The target is a META domain-containing protein from Gulosibacter.

Target sequence: MPRLPFVGRYVFSALAATAGFLFLTSCSAEEAAPVPSPHGFWGSEASDQPNLSFSGDTVHGTDGCNRLNGTWRHDVNDRIRFEEITSTRMHCDWVNTWLEELDTAVIHGDEMHVFNSSGVEIGTLTKN

Starting nanobody, numbered sequentially rather than by an antibody scheme: EVQLVESGGGLVQAGGSLRLSCVASGITLSSYARAWYRQPPGNERDWVATIQGGHTSYADSVKGRFTVSRDNAKNTLYLQMNSLEPEDTATYYCWDWDYNIWGQGTLVTVSS

A model of the two together, with the target as the first chain:
Amino acid sequence: MPRLPFVGRYVFSALAATAGFLFLTSCSAEEAAPVPSPHGFWGSEASDQPNLSFSGDTVHGTDGCNRLNGTWRHDVNDRIRFEEITSTRMHCDWVNTWLEELDTAVIHGDEMHVFNSSGVEIGTLTKN
Amino acid sequence: EVQLVESGGGLVQAGGSLRLSCVASGITLSSYARAWYRQPPGNERDWVATIQGGHTSYADSVKGRFTVSRDNAKNTLYLQMNSLEPEDTATYYCWDWDYNIWGQGTLVTVSS
Repeated sequence: MPRLPFVGRYVFSALAATAGFLFLTSCSAEEAAPVPSPHGFWGSEASDQPNLSFSGDTVHGTDGCNRLNGTWRHDVNDRIRFEEITSTRMHCDWVNTWLEELDTAVIHGDEMHVFNSSGVEIGTLTKN
Repeated sequence: EVQLVESGGGLVQAGGSLRLSCVASGITLSSYARAWYRQPPGNERDWVATIQGGHTSYADSVKGRFTVSRDNAKNTLYLQMNSLEPEDTATYYCWDWDYNIWGQGTLVTVSS
């Protein structure tokens, strides 16, 4: 099915000059690459290892200790935004629970790069 | 049908001991976490202890007094509570990571 391109705004400015008027089409010019889908499983099923599973608009998984559940959506520039993530709030002093700070992610190939709310990359998950 | 059923709660004097049990049915034990939480009267539910993959961890308030363990053959999680204090009075719940389910809870009352 053909994609609908993102249409730039048409200009409302009405200038009285009629001859030689050129519409400069706003080229939102660059055909975007296909949006990578996060659907599927990222990370490891081994205990104490982080993972995320995406299905529809939901996401669930673990930071290696706690169960994580919530939703996701695409944000600007195909960034993944995690929303309303809940956690079971245990402490596992043998686990680096870095994934619990997740806020956004981007996909590069088979890797999901995860960022906290300050925009700092906190880790990566490999597609499984 | 998946269920967790806690038992072993009751009234005990300060300094005493109780052992709580949580029997799981309709699920198989996994390598993911199982945990005990407690809800003191009029307060939020607080984490107490976790067992995952042979590792255990405890809230600071119970370290050295409480021990979590499991018996995979009986699909049962235990909480051994020693040197009980009135502040340990709460409803105790077990929780399973895989199914994200809670038991009904068992009340522990520690009198001074």

All structures and outcomes described here are model predictions, not experimental results.

## Round 1: A35L

Binder A35, in CDR1, only grazes target M90. As a result of A35L, predicted affinity decreases, and the starting design is kept. The variant has no reliable pose on the target. Leucine may be too large for the space beside M90.

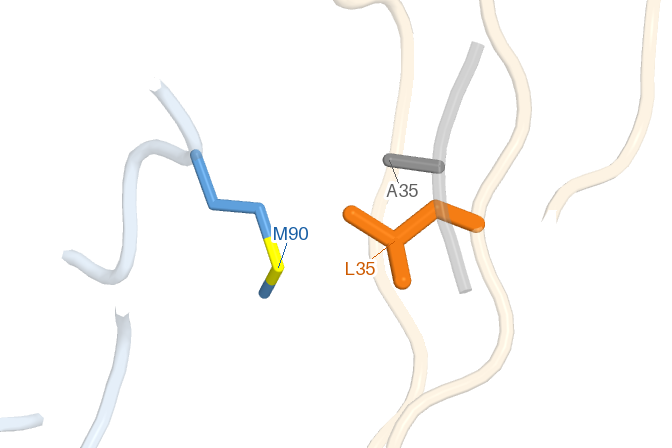
Close-up of A35L with target M90, showing the old side chain in gray, the new one in orange and the target in blue. Here and below, any dashes link polar atoms that lie close in one sampled model; the discussion ignores those that don't recur across predictions.

## Round 2: A33W and D98Y

Binder A33 in CDR1 lies at the edge of target M90, and binder D98 in CDR3 brushes target R67. In silico, A33W with D98Y should lower affinity for the target, so neither is retained. No dependable binding geometry emerges. Either new aromatic ring could crowd the interface, but their effects cannot be separated.

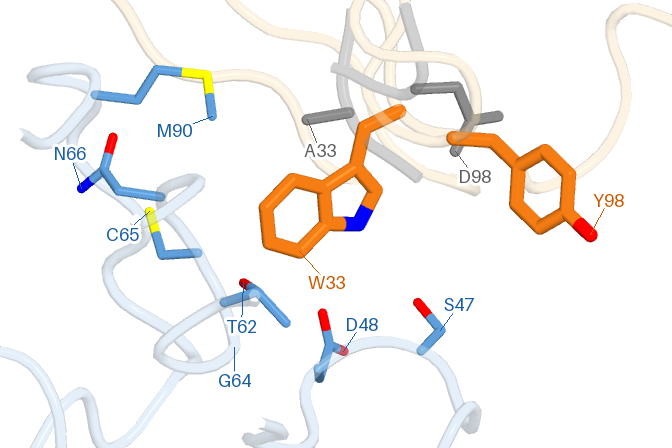
Close-up of A33W and D98Y with target residues including D48, T62, C65 and M90.

## Round 3: S57V and W97D

Binder S57 in CDR2 hydrogen-bonds to the backbone of target H91 and rests against W94. Binder W97 in CDR3 lies against target G61, T62 and R67, and its backbone hydrogen-bonds to R67.

Relative to the starting design, the S57V and W97D variant is predicted to bind worse and is dropped. Its placement is uncertain. Valine lacks the serine hydroxyl and aspartate lacks the broad tryptophan ring, so either loss could contribute.

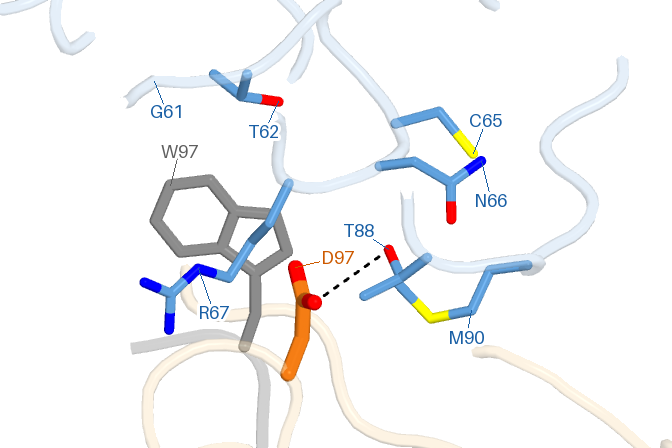
Close-up of W97D with target residues including G61, T62 and R67.

## Round 4: T50F

Binder T50 in CDR2 sits against target M90. Due to T50F, the predicted interaction is undermined, and threonine stays. The variant cannot be positioned with confidence. Aromatic rings often pair well with methionine, so the likely problem is a lack of room.

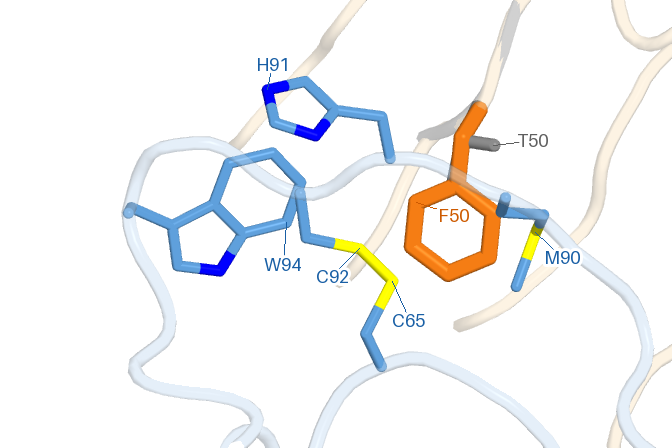
Close-up of T50F, overlaid on the earlier pose, with target C65, M90, H91, C92 and W94.

## Round 5: A35L and N100V

Binder A35 has marginal contact with target M90, while binder N100 in CDR3 leans on target R67. In the A35L and N100V variant, the modelled bond with the target is weaker than in the starting design, which remains the best so far. No trustworthy pose is found. A35L is already unfavorable alone, so this says little about valine at 100.

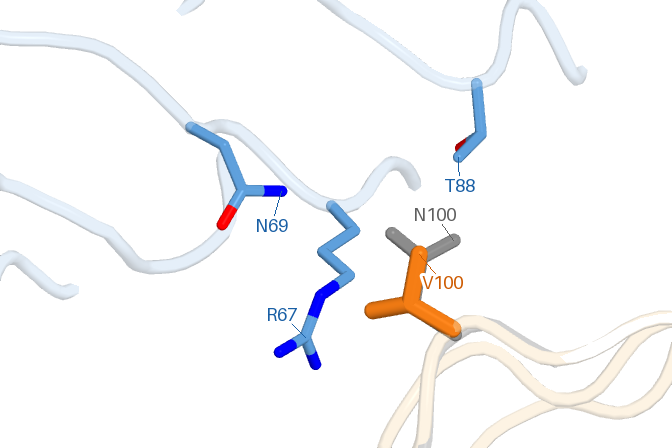
Close-up of N100V, overlaid on the earlier pose, with target R67, N69 and T88.

## Round 6: T50I and T56R

In the binder's CDR2, T50 contacts target M90 and T56 skims target W94. As a result of T50I and T56R, computed affinity decreases, and both are discarded. The binding mode is unresolved. Isoleucine may overfill the site, as phenylalanine seems to, but the long, charged arginine could equally be responsible.

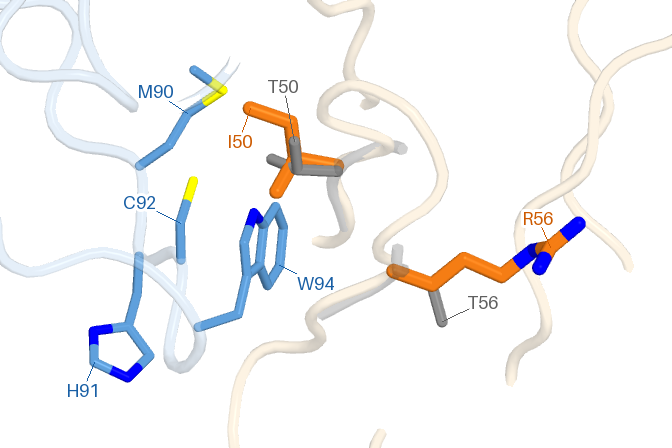
Close-up of T50I and T56R, overlaid on the earlier pose, with target M90, H91, C92 and W94.

## Round 7: Q52K

Binder Q52 in CDR2 hydrogen-bonds to the backbone of target G64 and lies against W94. In silico, Q52K should raise affinity for the target, and this variant becomes the best design so far.

K52 keeps both contacts, forms a salt bridge with target D48 and packs against C65. Binder W97 gains contact with target C65 and M90, while binder Y32 loses its hydrogen bond to the backbone of target E45. Lysine probably suits this site because its hydrocarbon stem can lie along W94 while its charged tip reaches D48.

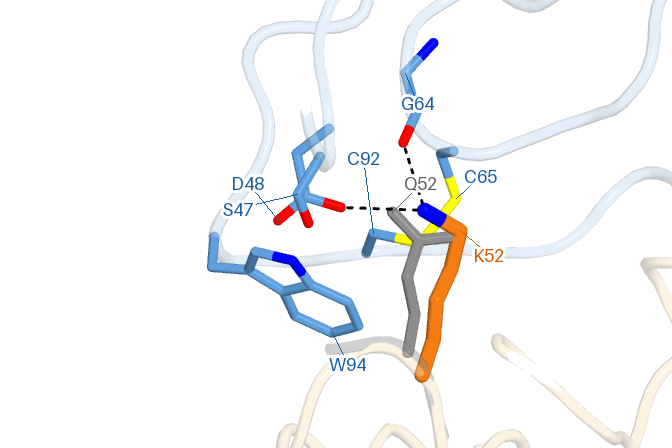
Close-up of Q52K with target residues including D48, G64, C65 and W94.

## Round 8: W97A

Binder W97 now spreads across target T62, C65, N66, R67 and M90, with its backbone hydrogen-bonded to R67. Relative to the best design so far, W97A is expected to bind far worse, so tryptophan is retained. The variant has no well-defined pose. Alanine could still offer the backbone bond, which suggests that the ring's packing is what matters.

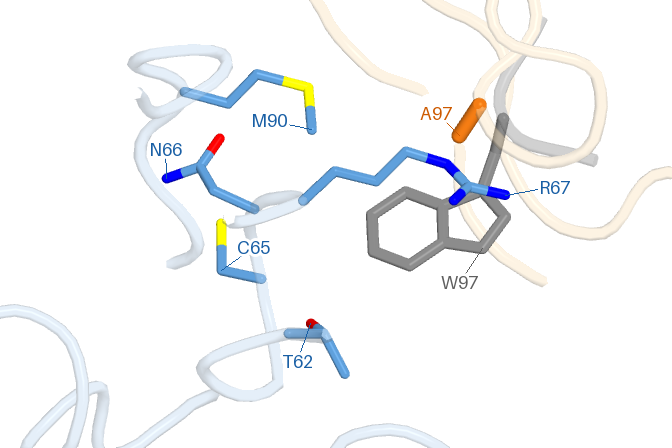
Close-up of W97A, overlaid on the earlier pose, with target T62, C65, N66, R67 and M90.

## Round 9: T56S

Binder T56 makes only glancing contact with target W94. With T56S, the predicted interaction is essentially undisturbed, and the mutation is not carried forward. Serine grazes W94 in the same way, although binder K52 no longer packs against target C65. The threonine methyl group appears to contribute little.

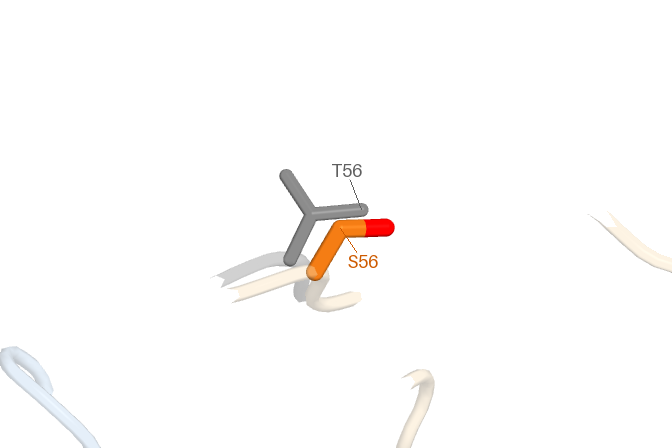
Close-up of T56S, with no target residue near enough to be drawn.

## Round 10: A35M and K52D

Binder A35 borders target M90. Binder K52 pairs with target D48, hydrogen-bonds to the G64 backbone and contacts C65 and W94. In the A35M and K52D variant, the expected bond with the target is much weaker than in the best design so far, and both mutations are rejected.

No credible pose remains. Aspartate would replace the salt bridge with a like charge near D48, and methionine may crowd position 35 as leucine seems to. Their shares of the loss are unknown.

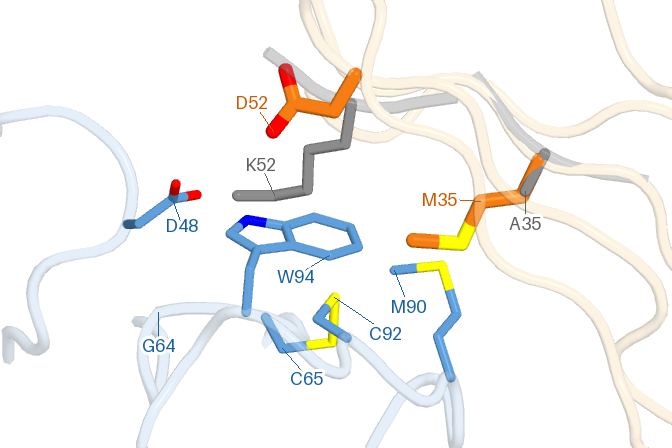
Close-up of K52D and A35M, overlaid on the earlier pose, with target residues including D48, G64, M90 and W94.

## Round 11: S57G and N100E

Binder S57 hydrogen-bonds to the backbone of target H91 and touches W94, and binder N100 rests on target R67. As a result of S57G and N100E, predicted affinity increases. Both join Q52K in the best design so far.

E100 still packs against R67, but adds a salt bridge to it and a hydrogen bond to target N69. G57 gives up the serine's contacts and only brushes H91. Binder W97 exchanges packing on target C65 and N66 for a hydrogen bond to the C65 backbone, and binder W95 loses contact with target M90. The new charge pair is a plausible source of the gain, but this round cannot separate the mutations.

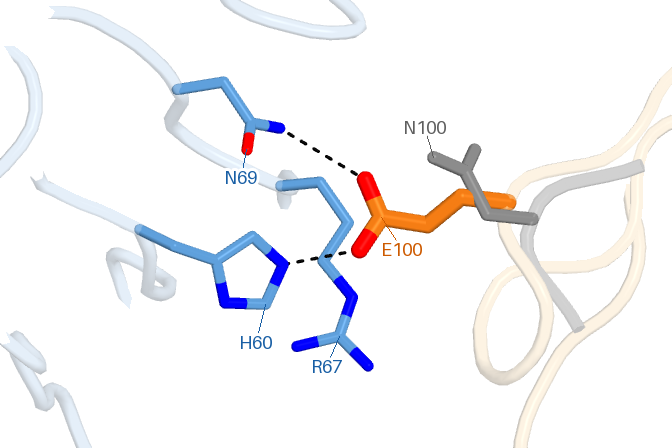
Close-up of N100E with target H60, R67 and N69.

## Round 12: E100S

Binder E100 lies along target R67, forms a salt bridge with it and hydrogen-bonds to N69. In silico, E100S should lower affinity for the target, so glutamate stays. Serine hardly reaches R67, and binder W97 loses its bond to the backbone of target C65. With G57 unchanged, this supports the inference that glutamate's length and negative charge are useful here.

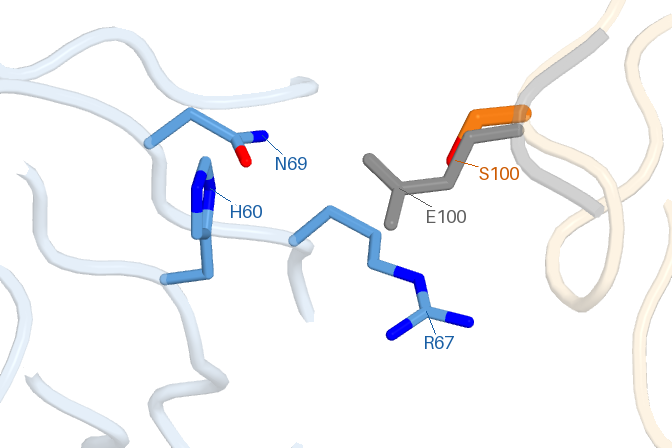
Close-up of E100S with target H60, R67 and N69.

## Round 13: L29F

Binder L29 in CDR1 has no persistent contact with the target. Relative to the best design so far, L29F is predicted to bind better, and it is carried forward. F29 makes no stable target contact either, so the interface does not explain the gain. The ring may help settle CDR1 against the nanobody's own core.

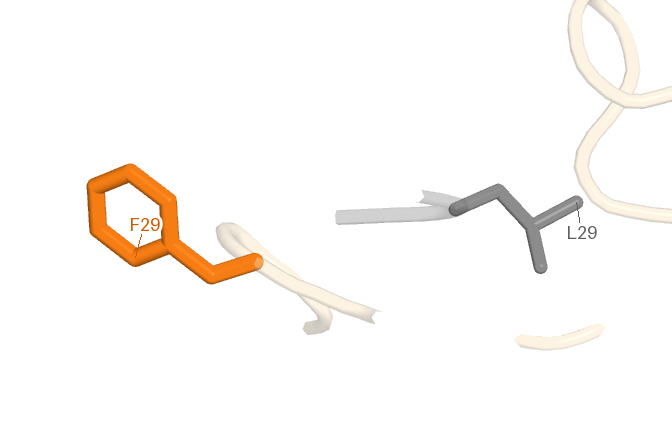
Close-up of L29F, with the earlier binder overlaid on the new pose and no target residue near enough to be drawn.

## Round 14: H55W

Binder H55 in CDR2 packs against target W94. Due to H55W, the modelled interaction is severely undermined, and histidine is kept. The variant has no convincing orientation on the target. The space next to W94 may accept a compact ring but not a bulkier one.

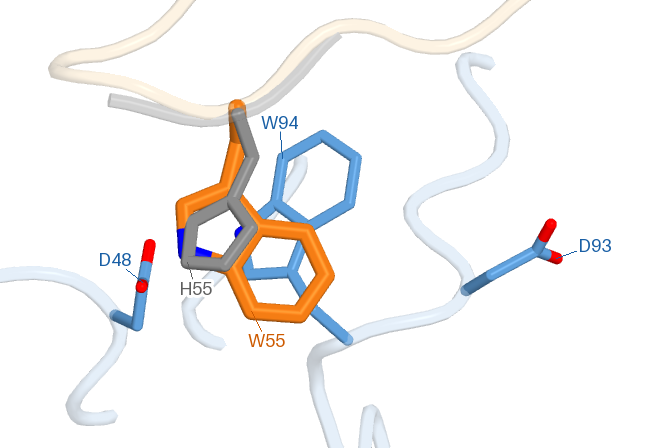
Close-up of H55W, overlaid on the earlier pose, with target D48, D93 and W94.

## Round 15: W97L

Binder W97 covers target T62 and R67, hydrogen-bonds to the C65 backbone and bonds to R67 through its own backbone. In the W97L variant, the predicted bond with the target is much weaker than in the best design so far, which stands.

L97 keeps only the backbone bond to R67, and binder E100 loses hydrogen bonds to target H60 and N69. Taken with the alanine and aspartate variants, this suggests that the site needs tryptophan's broad, flat ring, and that hydrophobicity alone is insufficient.

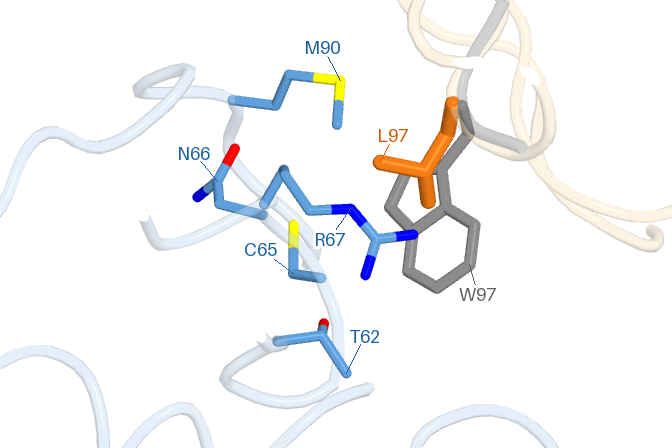
Close-up of W97L with target T62, C65, N66, R67 and M90.

## Round 16: R34M and T56S

Binder R34 in CDR1 makes no lasting target contact, and binder T56 skims target W94. As a result of R34M and T56S, computed affinity decreases sharply, and neither is adopted.

M34 also stays off the target, S56 still grazes W94, and binder W97 gains contact with target M90. These contacts do not account for the loss. T56S alone is about neutral in an earlier design, so R34M is the likelier cause, perhaps through an effect on the binder's own structure.

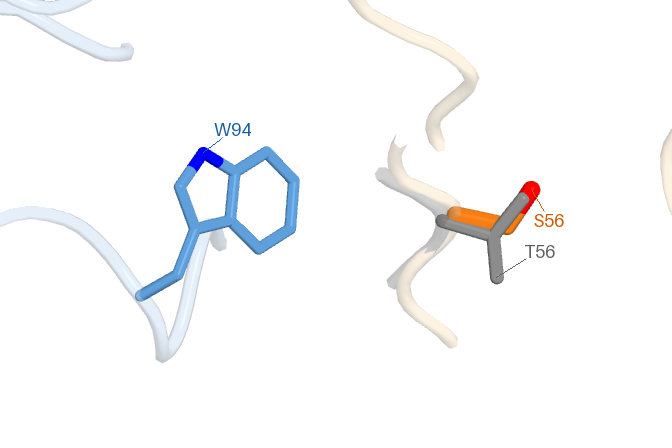
Close-up of T56S with target W94.

## Round 17: Y32Q and T50V

Binder Y32 in CDR1 no longer has a consistent target contact, and binder T50 sits against target M90. In silico, Y32Q with T50V should raise affinity for the target, and both enter the best design so far.

Q32 lightly touches target D48, and V50 keeps the M90 contact. The backbone of binder R45 loses a hydrogen bond to target R89, and binder E100 loses one to target H60. Valine is about the size of threonine but nonpolar, so it may suit methionine without the crowding suspected for phenylalanine and isoleucine. Neither mutation is tested alone, so the credit cannot be assigned.

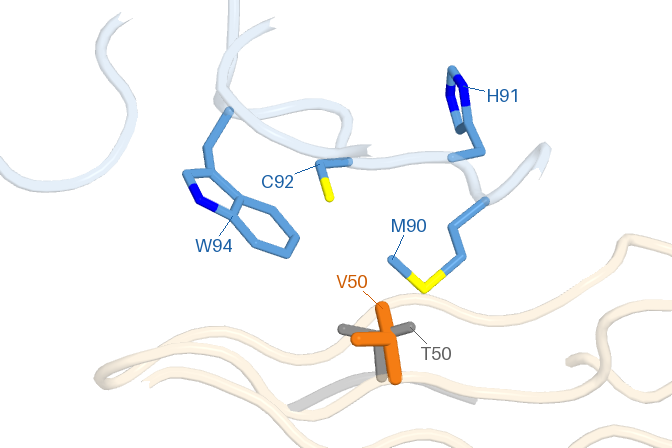
Close-up of T50V with target M90, H91, C92 and W94.

## Round 18: H55Y and D98G

Binder H55 rests against target W94, and binder D98 has only slight contact with target R67. Relative to the best design so far, the H55Y and D98G variant is expected to bind far worse and is set aside. Its pose is indeterminate. Tyrosine may be too large at 55, as tryptophan appears to be, but glycine could also loosen CDR3.

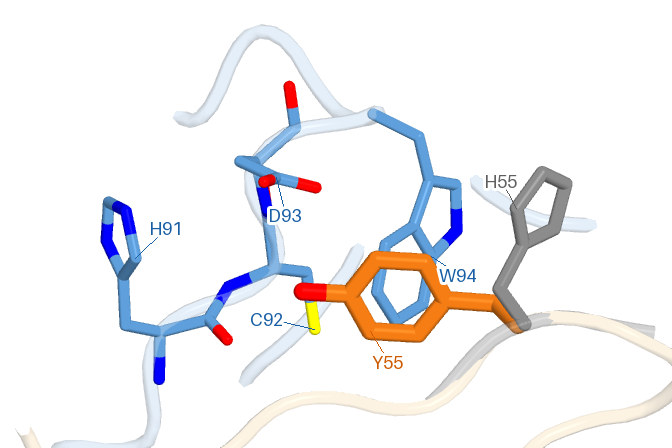
Close-up of H55Y, overlaid on the earlier pose, with target H91, C92, D93 and W94.

## Final design

The best design overall comes from round 17 and carries L29F, Y32Q, T50V, Q52K, S57G and N100E. It is predicted to bind far better than the starting nanobody, and its interface is modelled with confidence.

Final sequence: EVQLVESGGGLVQAGGSLRLSCVASGITFSSQARAWYRQPPGNERDWVAVIKGGHTGYADSVKGRFTVSRDNAKNTLYLQMNSLEPEDTATYYCWDWDYEIWGQGTLVTVSS

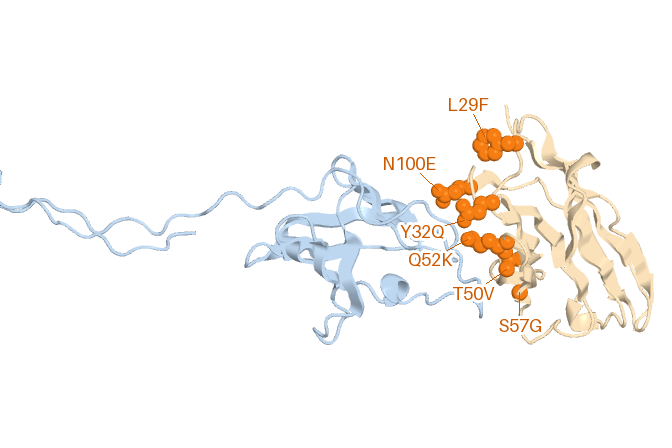
The whole final complex, with the target in pale blue, the binder in pale orange and the side chains that differ from the start as orange spheres.

## What this target wants from a binder

The predictions favor aromatic and nonpolar packing supported by complementary charges. Binder 97 calls for tryptophan, which covers target T62 and R67 and hydrogen-bonds to the C65 backbone. Lysine is favored at binder 52, opposite target D48, and glutamate at binder 100, beside target R67 and N69. A small side chain such as valine suits binder 50 against target M90, and histidine suits binder 55 against target W94.

Binder Y37, W47 and W95 complete the interface, although none is varied here. In the framework, Y37 hydrogen-bonds to the backbone of target T88 and W47 contacts target M90 and H91, while W95 in CDR3 lies against target R67 and T88.

The predictions disfavor added bulk at binder 35, 50 and 55, smaller side chains at 97 and serine at 100. Enlarging 33 or 98, placing an acid at 52 and replacing R34 are also suspect, though each is seen only alongside another mutation. Positions without direct target contact still deserve attention, as the predicted gain from phenylalanine at binder 29 shows.